Shaping a minibinder for a sigma-70 region 4 protein

A cysteine sits among the leucine, valine and isoleucine side chains of a helical surface edged with acids and arginines. This is the site on our target, an RNA polymerase sigma-70 region 4 domain-containing protein from Oscillospiraceae. All structures and binding outcomes here are computed predictions, not measurements.

Target sequence: MATPENQAKIDWLNRYRKLDKEVDRKCDELSRWRSRATKITPALTGMPGGGVAGDRVQDAVEKIVALEGEINAEIDRLLQVRGEIEKAIEAVPDDTLRTLLELRYIDGLTWEKIAVKLNYSYMHICRLHGKAIQVIECYTKPVL

Starting minibinder, 81 residues: DLEELIELAKSLGMPGYVIYAVFKAVKIFRKYVDSGSADEEKIEAAMEIVYNQKKYSKESEEAAKKLMEALREKLEKMAKQ

A model of the two together, with the target as the first chain:
């Protein structure tokens, strides 16, 4: 179990992976709404304007516009968070520790895939990760 | 560099879903590079990921061309590593 300080660093480093997952989910949802809108549009070709079918088209368009806006706002945050984490990783002097942190916290690989890629045992990866977290200097709460 | 490509996409006015498609295309192509299977067919597949999102955007044909050319250049550089 990580110390509170080390856990705070891990949580800080995990921000990019979490935000990337959120943006990906919204992009998937956007695709689904675009598909729904395409199906609604053919159904309306034989109907006069207004009514329940017209409301469904307006709802789909509004959802698409909202999702596009949310993705636009979140992409700026994603880029900012990625940059903050990359900067912290680049300051780590050891090449192996930098590579480990990049693979985990930027590229999003599982620990198992990292172990295979670096040709290390899982136990050795755990030790290197502990070292990397101890060495990395990232923004945490000030000490009073 | 990926950061340069993203900055270009932003300067061209690309919406976030196109910018994210660029991230995704490069990530998928890196997988092919790492496995030694990167080739022209895989470059085209990765570019299709971005094209499938760009087609919903209203940016100019010239802006779209610049983005797609920059993406191809990035992928070609990755394949030659």
């Amino acid at each position: 179990m990580a110390t509170p300080e080390n856990q705070a660093k891990i949580d800080w480093l995990n921000r990019y992976r979490k935000l990337d997952k959120e943006v990906d989910r919204k992009c998937d949802e956007l695709s689904r709404w675009r598909s729904r809108a395409t199906k609604i549009t053919p159904a309306l070709t034989g109907m006069p304007g207004g009514g329940v079918a017209g409301d469904r088209v307006q709802d789909a368009v509004e959802k698409i516009v909202a999702l596009e806006g949310e993705i636009n706002a979140e992409i700026d945050r994603l880029l900012q968070v990625r940059g903050e984490i990359e900067k912290a990783i680049e300051a780590v002097p050891d090449d192996t520790l930098r590579t480990l942190l990049e693979l985990r916290y930027i590229d999003g690989l599982t620990w198992e895939k990292i172990a295979v890629k670096l040709n290390y045992s899982y136990m050795h990866i755990c030790r290197l990760h502990g070292k990397a977290i101890q060495v990395i200097e990232c923004y945490t709460k000030p000490v009073l | 560099d990926l950061e340069e490509l993203i900055e270009l996409a932003k300067s061209l006015g690309m919406p976030g879903y196109v910018i994210y498609a660029v991230f995704k295309a490069v990530k998928i192509f890196r997988k092919y590079v790492d496995s030694g299977s990167a080739d022209e067919e895989k470059i085209e597949a990765a570019m299709e990921i971005v094209y499938n999102q760009k087609k919903y955007s209203k940016e100019s044909e010239e802006a779209a061309k610049k983005l797609m050319e920059a993406l191809r250049e990035k992928l070609e550089k990755m394949a030659k590593q």

The binder's second helix supplies most of the interface. Its Tyr20 lies against the target's Cys27, Val23, Asp24, Ile75 and Leu78 and hydrogen bonds to target Asp20, while the first and third helices add flanking contacts. Each design makes replacements in the incumbent, the best sequence so far, and is judged against it. Replacements carry forward only when a design becomes the incumbent.

Q: What does I19M+K24I do to the starting binder?

A: Computed binding goes down sharply. Binder Ile19 rests on target Ile75, and binder Lys24 forms a salt bridge with target Asp24. Isoleucine cannot supply that charge, which may matter, but the new design has no reliable placement to inspect.

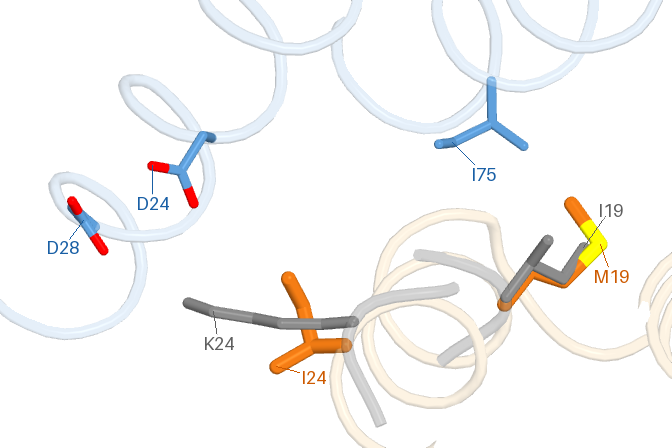
I19M+K24I near target Asp24 and Ile75, with old side chains gray, new ones orange and target residues blue. Here and below, any dashes link polar atoms that lie close in one sampled model; the text goes by what most predictions agree on, which may be fewer bonds.

Q: How does K10M+Y20W+F23A fare?

A: It takes computed binding far down, leaving the docking uncertain. In the incumbent, first-helix Lys10 pairs with target Asp76, and binder Phe23 covers target Leu79 and Arg82. Removing that charge and that ring while enlarging the central tyrosine offers several possible causes.

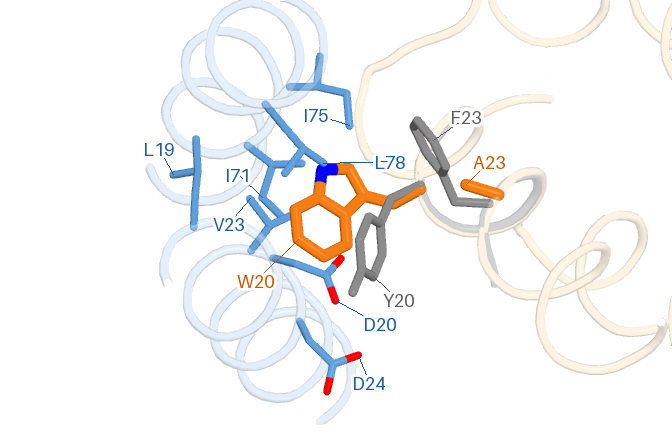
Y20W+F23A overlaid on the incumbent's placement, near target Asp20, Val23 and Leu78.

Q: What about G16K+I19L, both on the second helix?

A: Computed binding drops steeply, and no dependable complex emerges. The backbone of binder Gly16 hydrogen bonds to target Asn72, so a long side chain there may crowd a close approach. Leucine could also fit target Ile75 differently.

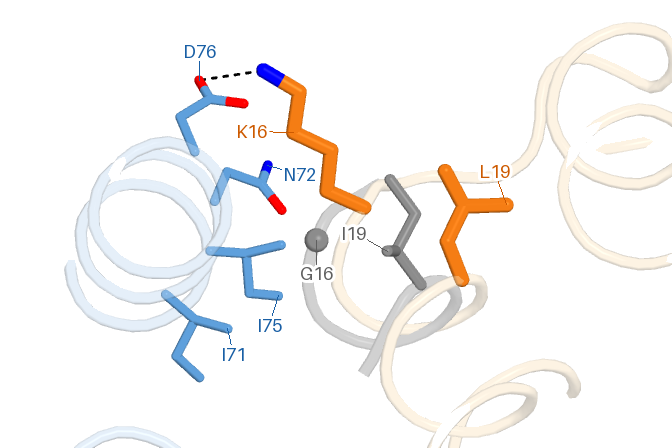
G16K+I19L beside target Asn72, Ile75 and Asp76.

Q: What follows from K10M+Y20F+Q53E?

A: A large fall in computed binding follows, with no trustworthy arrangement. The replacements remove the charge facing target Asp76 and the hydroxyl near target Asp20, and put an acid where binder Gln53 hydrogen bonds to target Arg34. Lost polar pairing is a plausible cause.

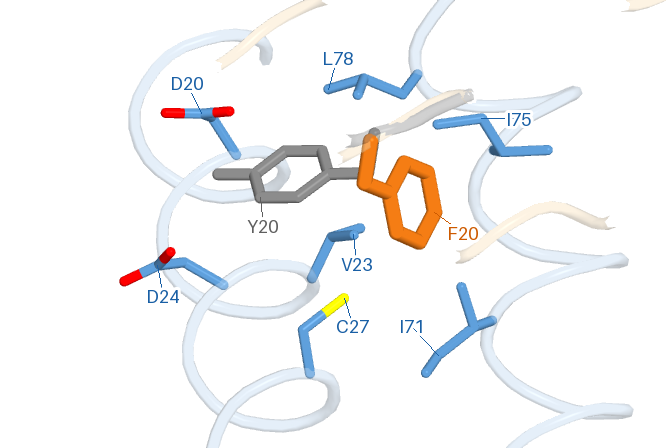
Y20F superimposed on the incumbent's placement, among target Asp20, Cys27 and Ile75.

Q: Where does F23L+K42Q+Y51R lead?

A: Computed binding goes up, and this design becomes the incumbent. Binder Leu23 keeps the contact with target Leu79 but gives up the one with Arg82. Third-helix positions 42 and 51 have no lasting target contact before or after. Leucine may suit this spot better, though the contacts do not explain the gain.

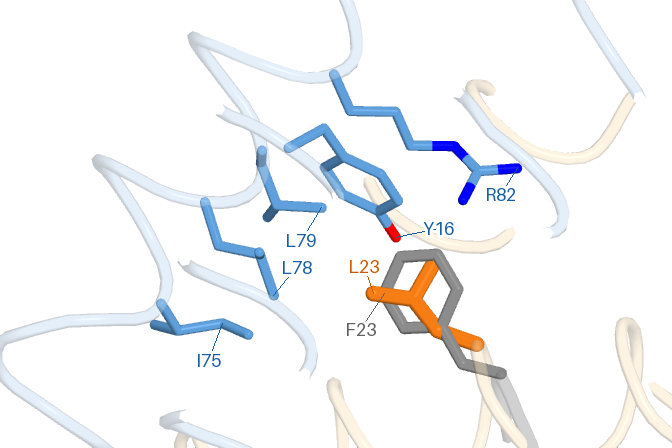
F23L near target Leu78, Leu79 and Arg82.

Q: How does Y17F+L23F+D34E compare?

A: Here computed binding goes down. Binder Phe17 meets target Leu30, Arg34, Glu68 and Ile71 as the tyrosine does, and binder Glu34 preserves the aspartate's salt bridge to target Lys117. The restored Phe23 regains target Arg82. The result fits a preference for leucine at 23 without isolating it.

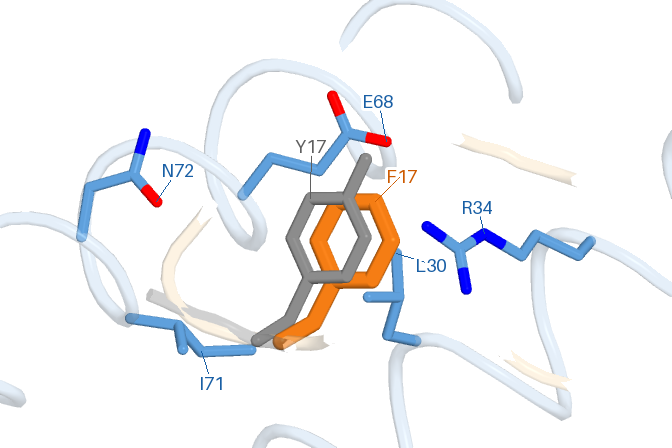
Y17F against target Leu30, Arg34, Glu68 and Ile71.

Q: What happens with K10E+I19W+Y20D?

A: Computed binding plunges, and the binder finds no convincing seat. Its new acids at 10 and 20 would face target Asp76 and Asp20, probably turning attraction into repulsion. Tryptophan may also be too bulky beside target Ile75.

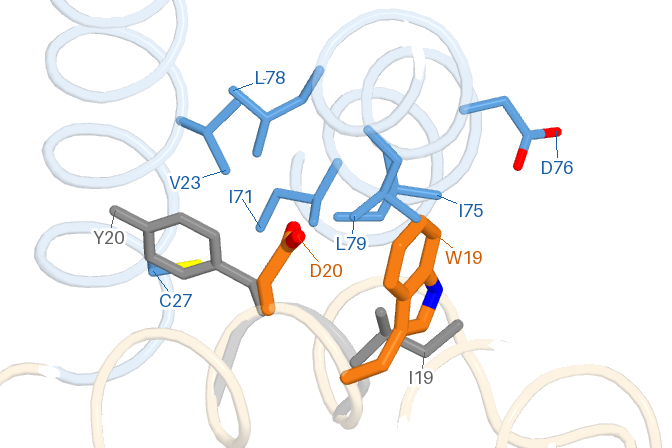
I19W+Y20D overlaid on the incumbent's placement, near target Val23, Cys27 and Ile75.

Q: And Y20A+Y56R?

A: This pair brings computed binding down. Binder Ala20 only grazes target Val23, Cys27 and Ile75, and the tyrosine's hydrogen bonds vanish. Neighboring binder residues lose their hold on target Ile71, Leu79 and Asp24. On the third helix, Arg56 still lies against target Arg34 but brings a like charge, so both replacements may contribute.

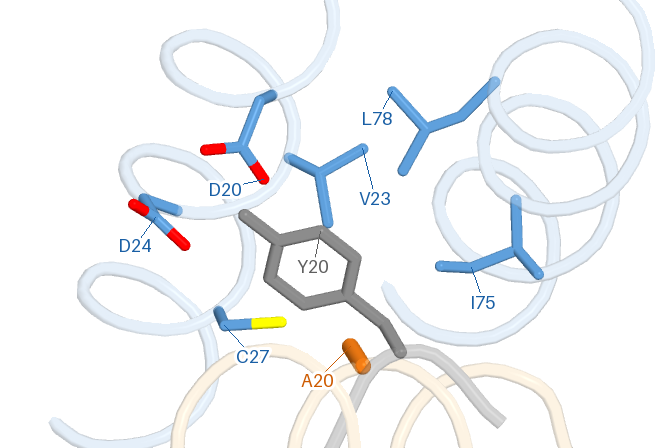
Y20A facing target Val23, Cys27 and Ile75.

Q: What is the effect of I6V+Y17F+Y20K?

A: Computed binding holds about level, so the incumbent stays. Binder Val6 still touches target Leu79, while Phe17 loses target Ile71. Binder Lys20 runs along target Val23, Cys27 and Ile75 and forms salt bridges with Asp20 and Asp24, as binder Lys24 loses its own. Lysine's hydrocarbon stem and charged tip seem able to stand in for tyrosine's ring and hydroxyl.

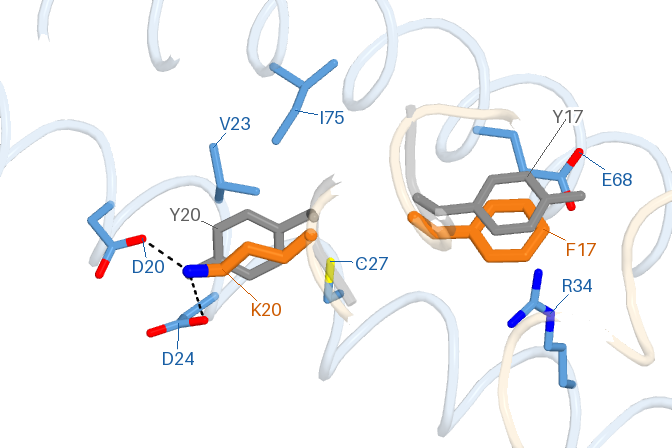
Y17F+Y20K with target Asp20, Asp24, Cys27 and Arg34.

Q: What comes of K10W+Y17Q+Y20K?

A: Computed binding goes far down. The binder sits differently: Trp10 lands on target Leu30, Ser31 and Arg34, and Gln17 leaves that area to hydrogen bond with target Asp24. Binder Lys20 still pairs with the target acids, so suspicion falls on the replacements at 10 and 17.

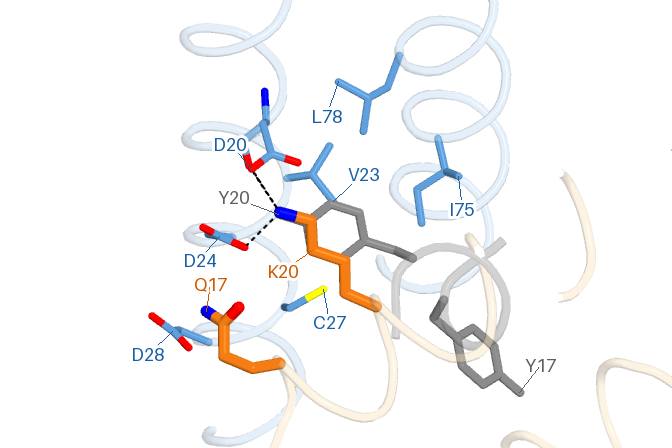
Y17Q+Y20K near target Asp20, Asp24 and Cys27.

Q: How does I19E+Y56H turn out?

A: There is a steep drop in computed binding, and the placement is unresolved. Glutamate would press a charge against the target's nonpolar Ile75, a likely penalty, while histidine offers target Arg34 a smaller ring.

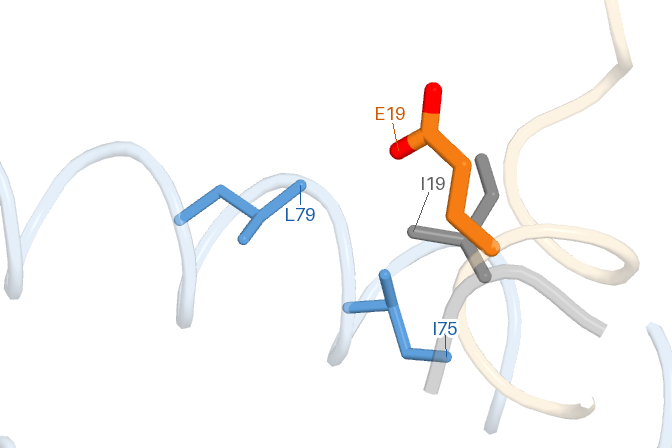
I19E beside target Ile75 and Leu79.

Q: What if the replacements are L23V+Y56D?

A: Computed binding falls a long way, with no credible docking. Valine may be too short to reach target Leu79. Aspartate could in principle attract target Arg34, but it removes the aromatic face that the arginine lies against.

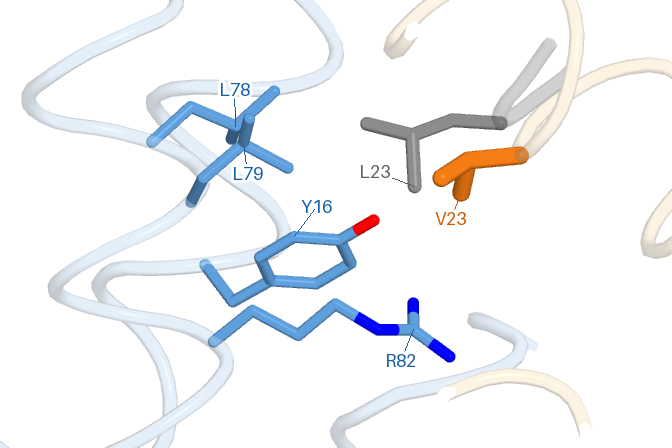
L23V near target Leu78, Leu79 and Arg82.

Q: Which way does K10A+Y17P+Y20Q move the prediction?

A: Computed binding goes down heavily, and the complex is ill defined. The binder gives up its partner for target Asp76 along with both rings that cover the stretch from target Val23 to Arg34. Proline might also alter the start of the second helix.

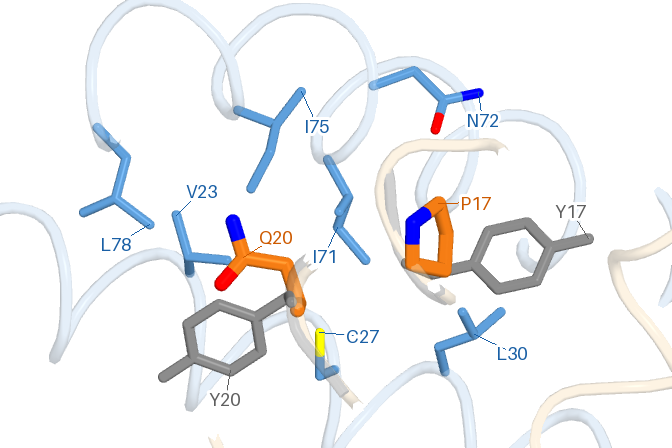
Y17P+Y20Q superimposed on the incumbent's placement, near target Cys27, Leu30 and Ile71.

Q: What does E3N+Y20W produce?

A: It lowers computed binding. Binder Asn3 removes a like charge near target Glu86. Binder Trp20 touches target Val23 and Cys27 and hydrogen bonds to Asp24, but misses Asp20, Ile75 and Leu78, while binder Tyr17 loses target Ile71. The larger ring appears to fit less fully.

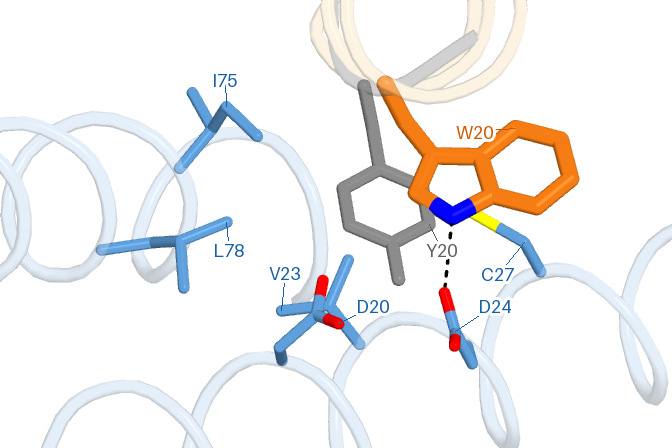
Y20W among target Asp20, Val23, Asp24 and Cys27.

Q: How about L2N+E3D+K24Y?

A: Computed binding sinks markedly, and no reliable placement remains. In the incumbent, Leu2 only brushes target Arg82, and Glu3 already carries a negative charge. Losing the salt bridge from binder Lys24 to target Asp24 is thus a reasonable suspect, as in I19M+K24I, though neither design isolates it.

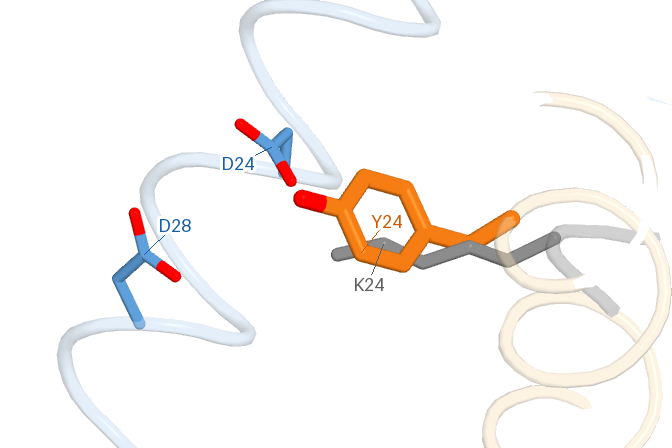
K24Y opposite target Asp24 and Asp28.

Q: What results from Y20L+I28L+R30K?

A: Computed binding goes down by a wide margin, with the docking in doubt. Binder Ile28 has no persistent target contact, and Arg30 only skims target Asp107. The likeliest cause is leucine at 20, which offers nothing polar to target Asp20 or Asp24.

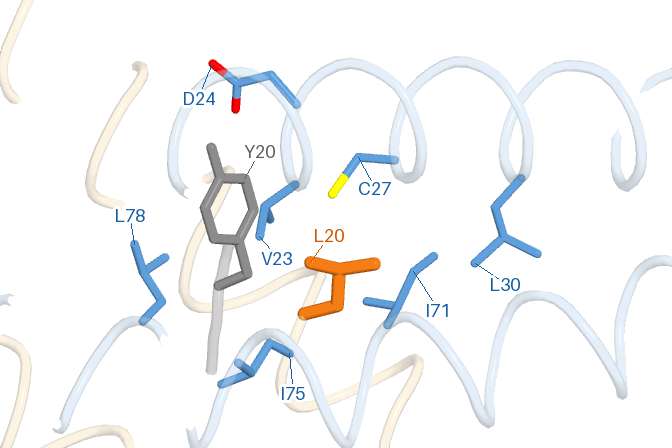
Y20L near target Val23, Asp24, Cys27 and Ile75.

Q: Where does R30K+E59S leave things?

A: Computed binding rises, making this the incumbent. Binder Lys30, on the second helix, forms a salt bridge with target Asp107, which arginine hardly reaches. Loop position 59 makes no steady contact in either form. The new bridge is the visible explanation, although shedding an acid may also help against this acidic site.

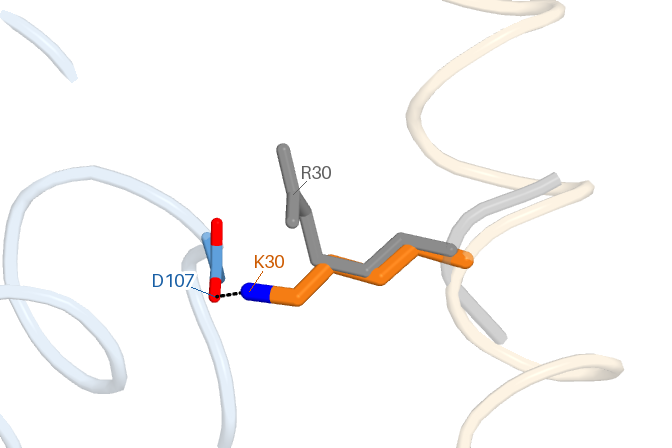
R30K beside target Asp107.

Q: What does E3N+G16H do?

A: It sends computed binding far down. Binder His16 touches target Asn72 and Ile75 and hydrogen bonds to Asp76, but the backbone bond to Asn72 is gone. Binder Lys10 loses target Asp76, and Tyr17 loses target Leu30 and Arg34. With Asn3 scarcely meeting target Glu86, the histidine seems to disrupt more than it adds.

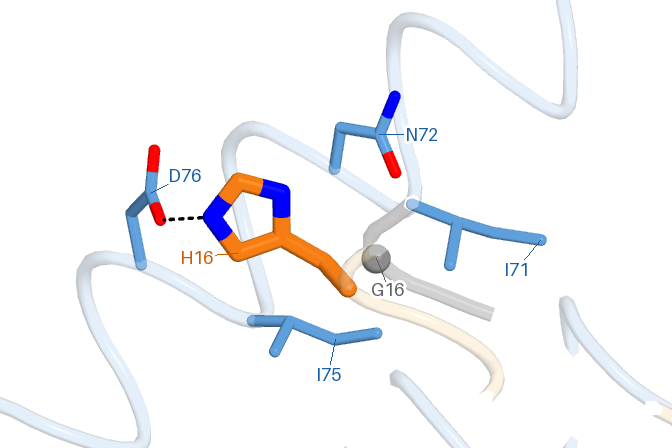
G16H near target Asn72, Ile75 and Asp76.

Q: How does E3T+G16D fare?

A: Computed binding drops sharply. Binder Thr3 makes no lasting contact, while Asp16 lies on target Ile75, close to the like charge of Asp76. The binder shifts, separating its Ile6, Lys10 and Tyr17 from target Leu79, Asp76 and Leu30, respectively. Basic, aromatic and acidic replacements at 16 all accompany large losses, which suggests a lack of room.

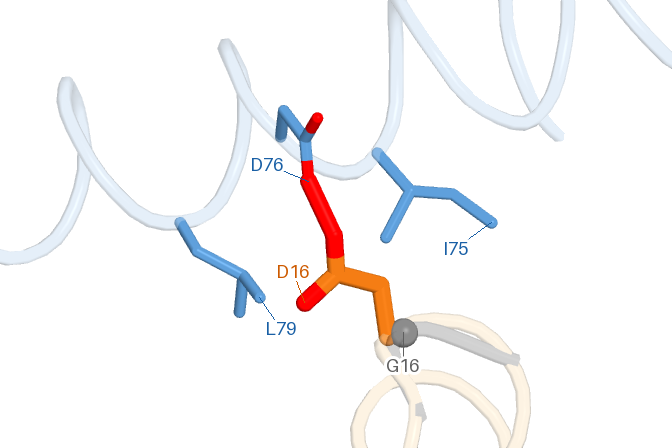
G16D near target Ile75, Asp76 and Leu79, with the incumbent overlaid on the new placement.

The best design overall carries F23L+R30K+K42Q+Y51R+E59S. Its computed binding is far above that of the start, and its interface is predicted with confidence.

Final sequence: DLEELIELAKSLGMPGYVIYAVLKAVKIFKKYVDSGSADEEQIEAAMEIVRNQKKYSKSSEEAAKKLMEALREKLEKMAKQ

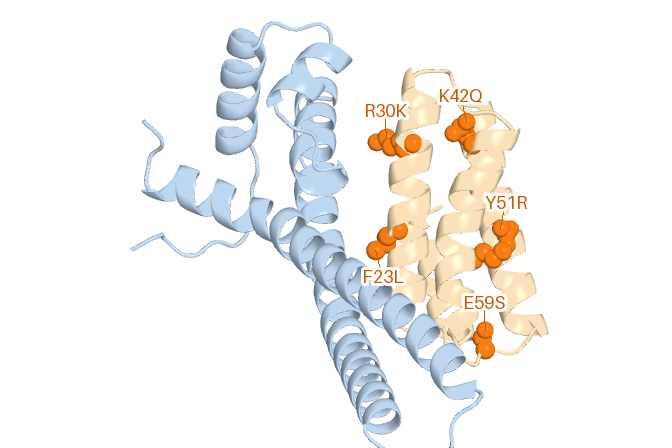
The whole final complex, with the target pale blue, the binder pale orange and side chains that differ from the start as orange spheres.

The predictions favor a binder helix that covers the target's nonpolar strip and offers positive charges to the surrounding acids. Because replacements always come in groups, each positional preference is an inference. Binder position 20 is best served by a nonpolar body over target Cys27 and Ile75 with a tip that bonds to Asp20: tyrosine, or in one combination lysine. Around it, the favored binder has glycine at 16, an aromatic ring at 17, isoleucine at 19, leucine at 23 and a branched nonpolar residue at 6.

At the edges, the predictions favor binder lysines at 10, 24 and 30, facing target Asp76, Asp24 and Asp107, with binder Gln53 and Tyr56 against target Arg34. The final model also pairs binder Lys27 with target Asp20 and binder Asp34 with target Lys117. The predictions argue against adding a side chain at 16, placing acids at 10, 19 or 20, stripping the ring from 17 or 56, and giving up the lysines at 10 and 24.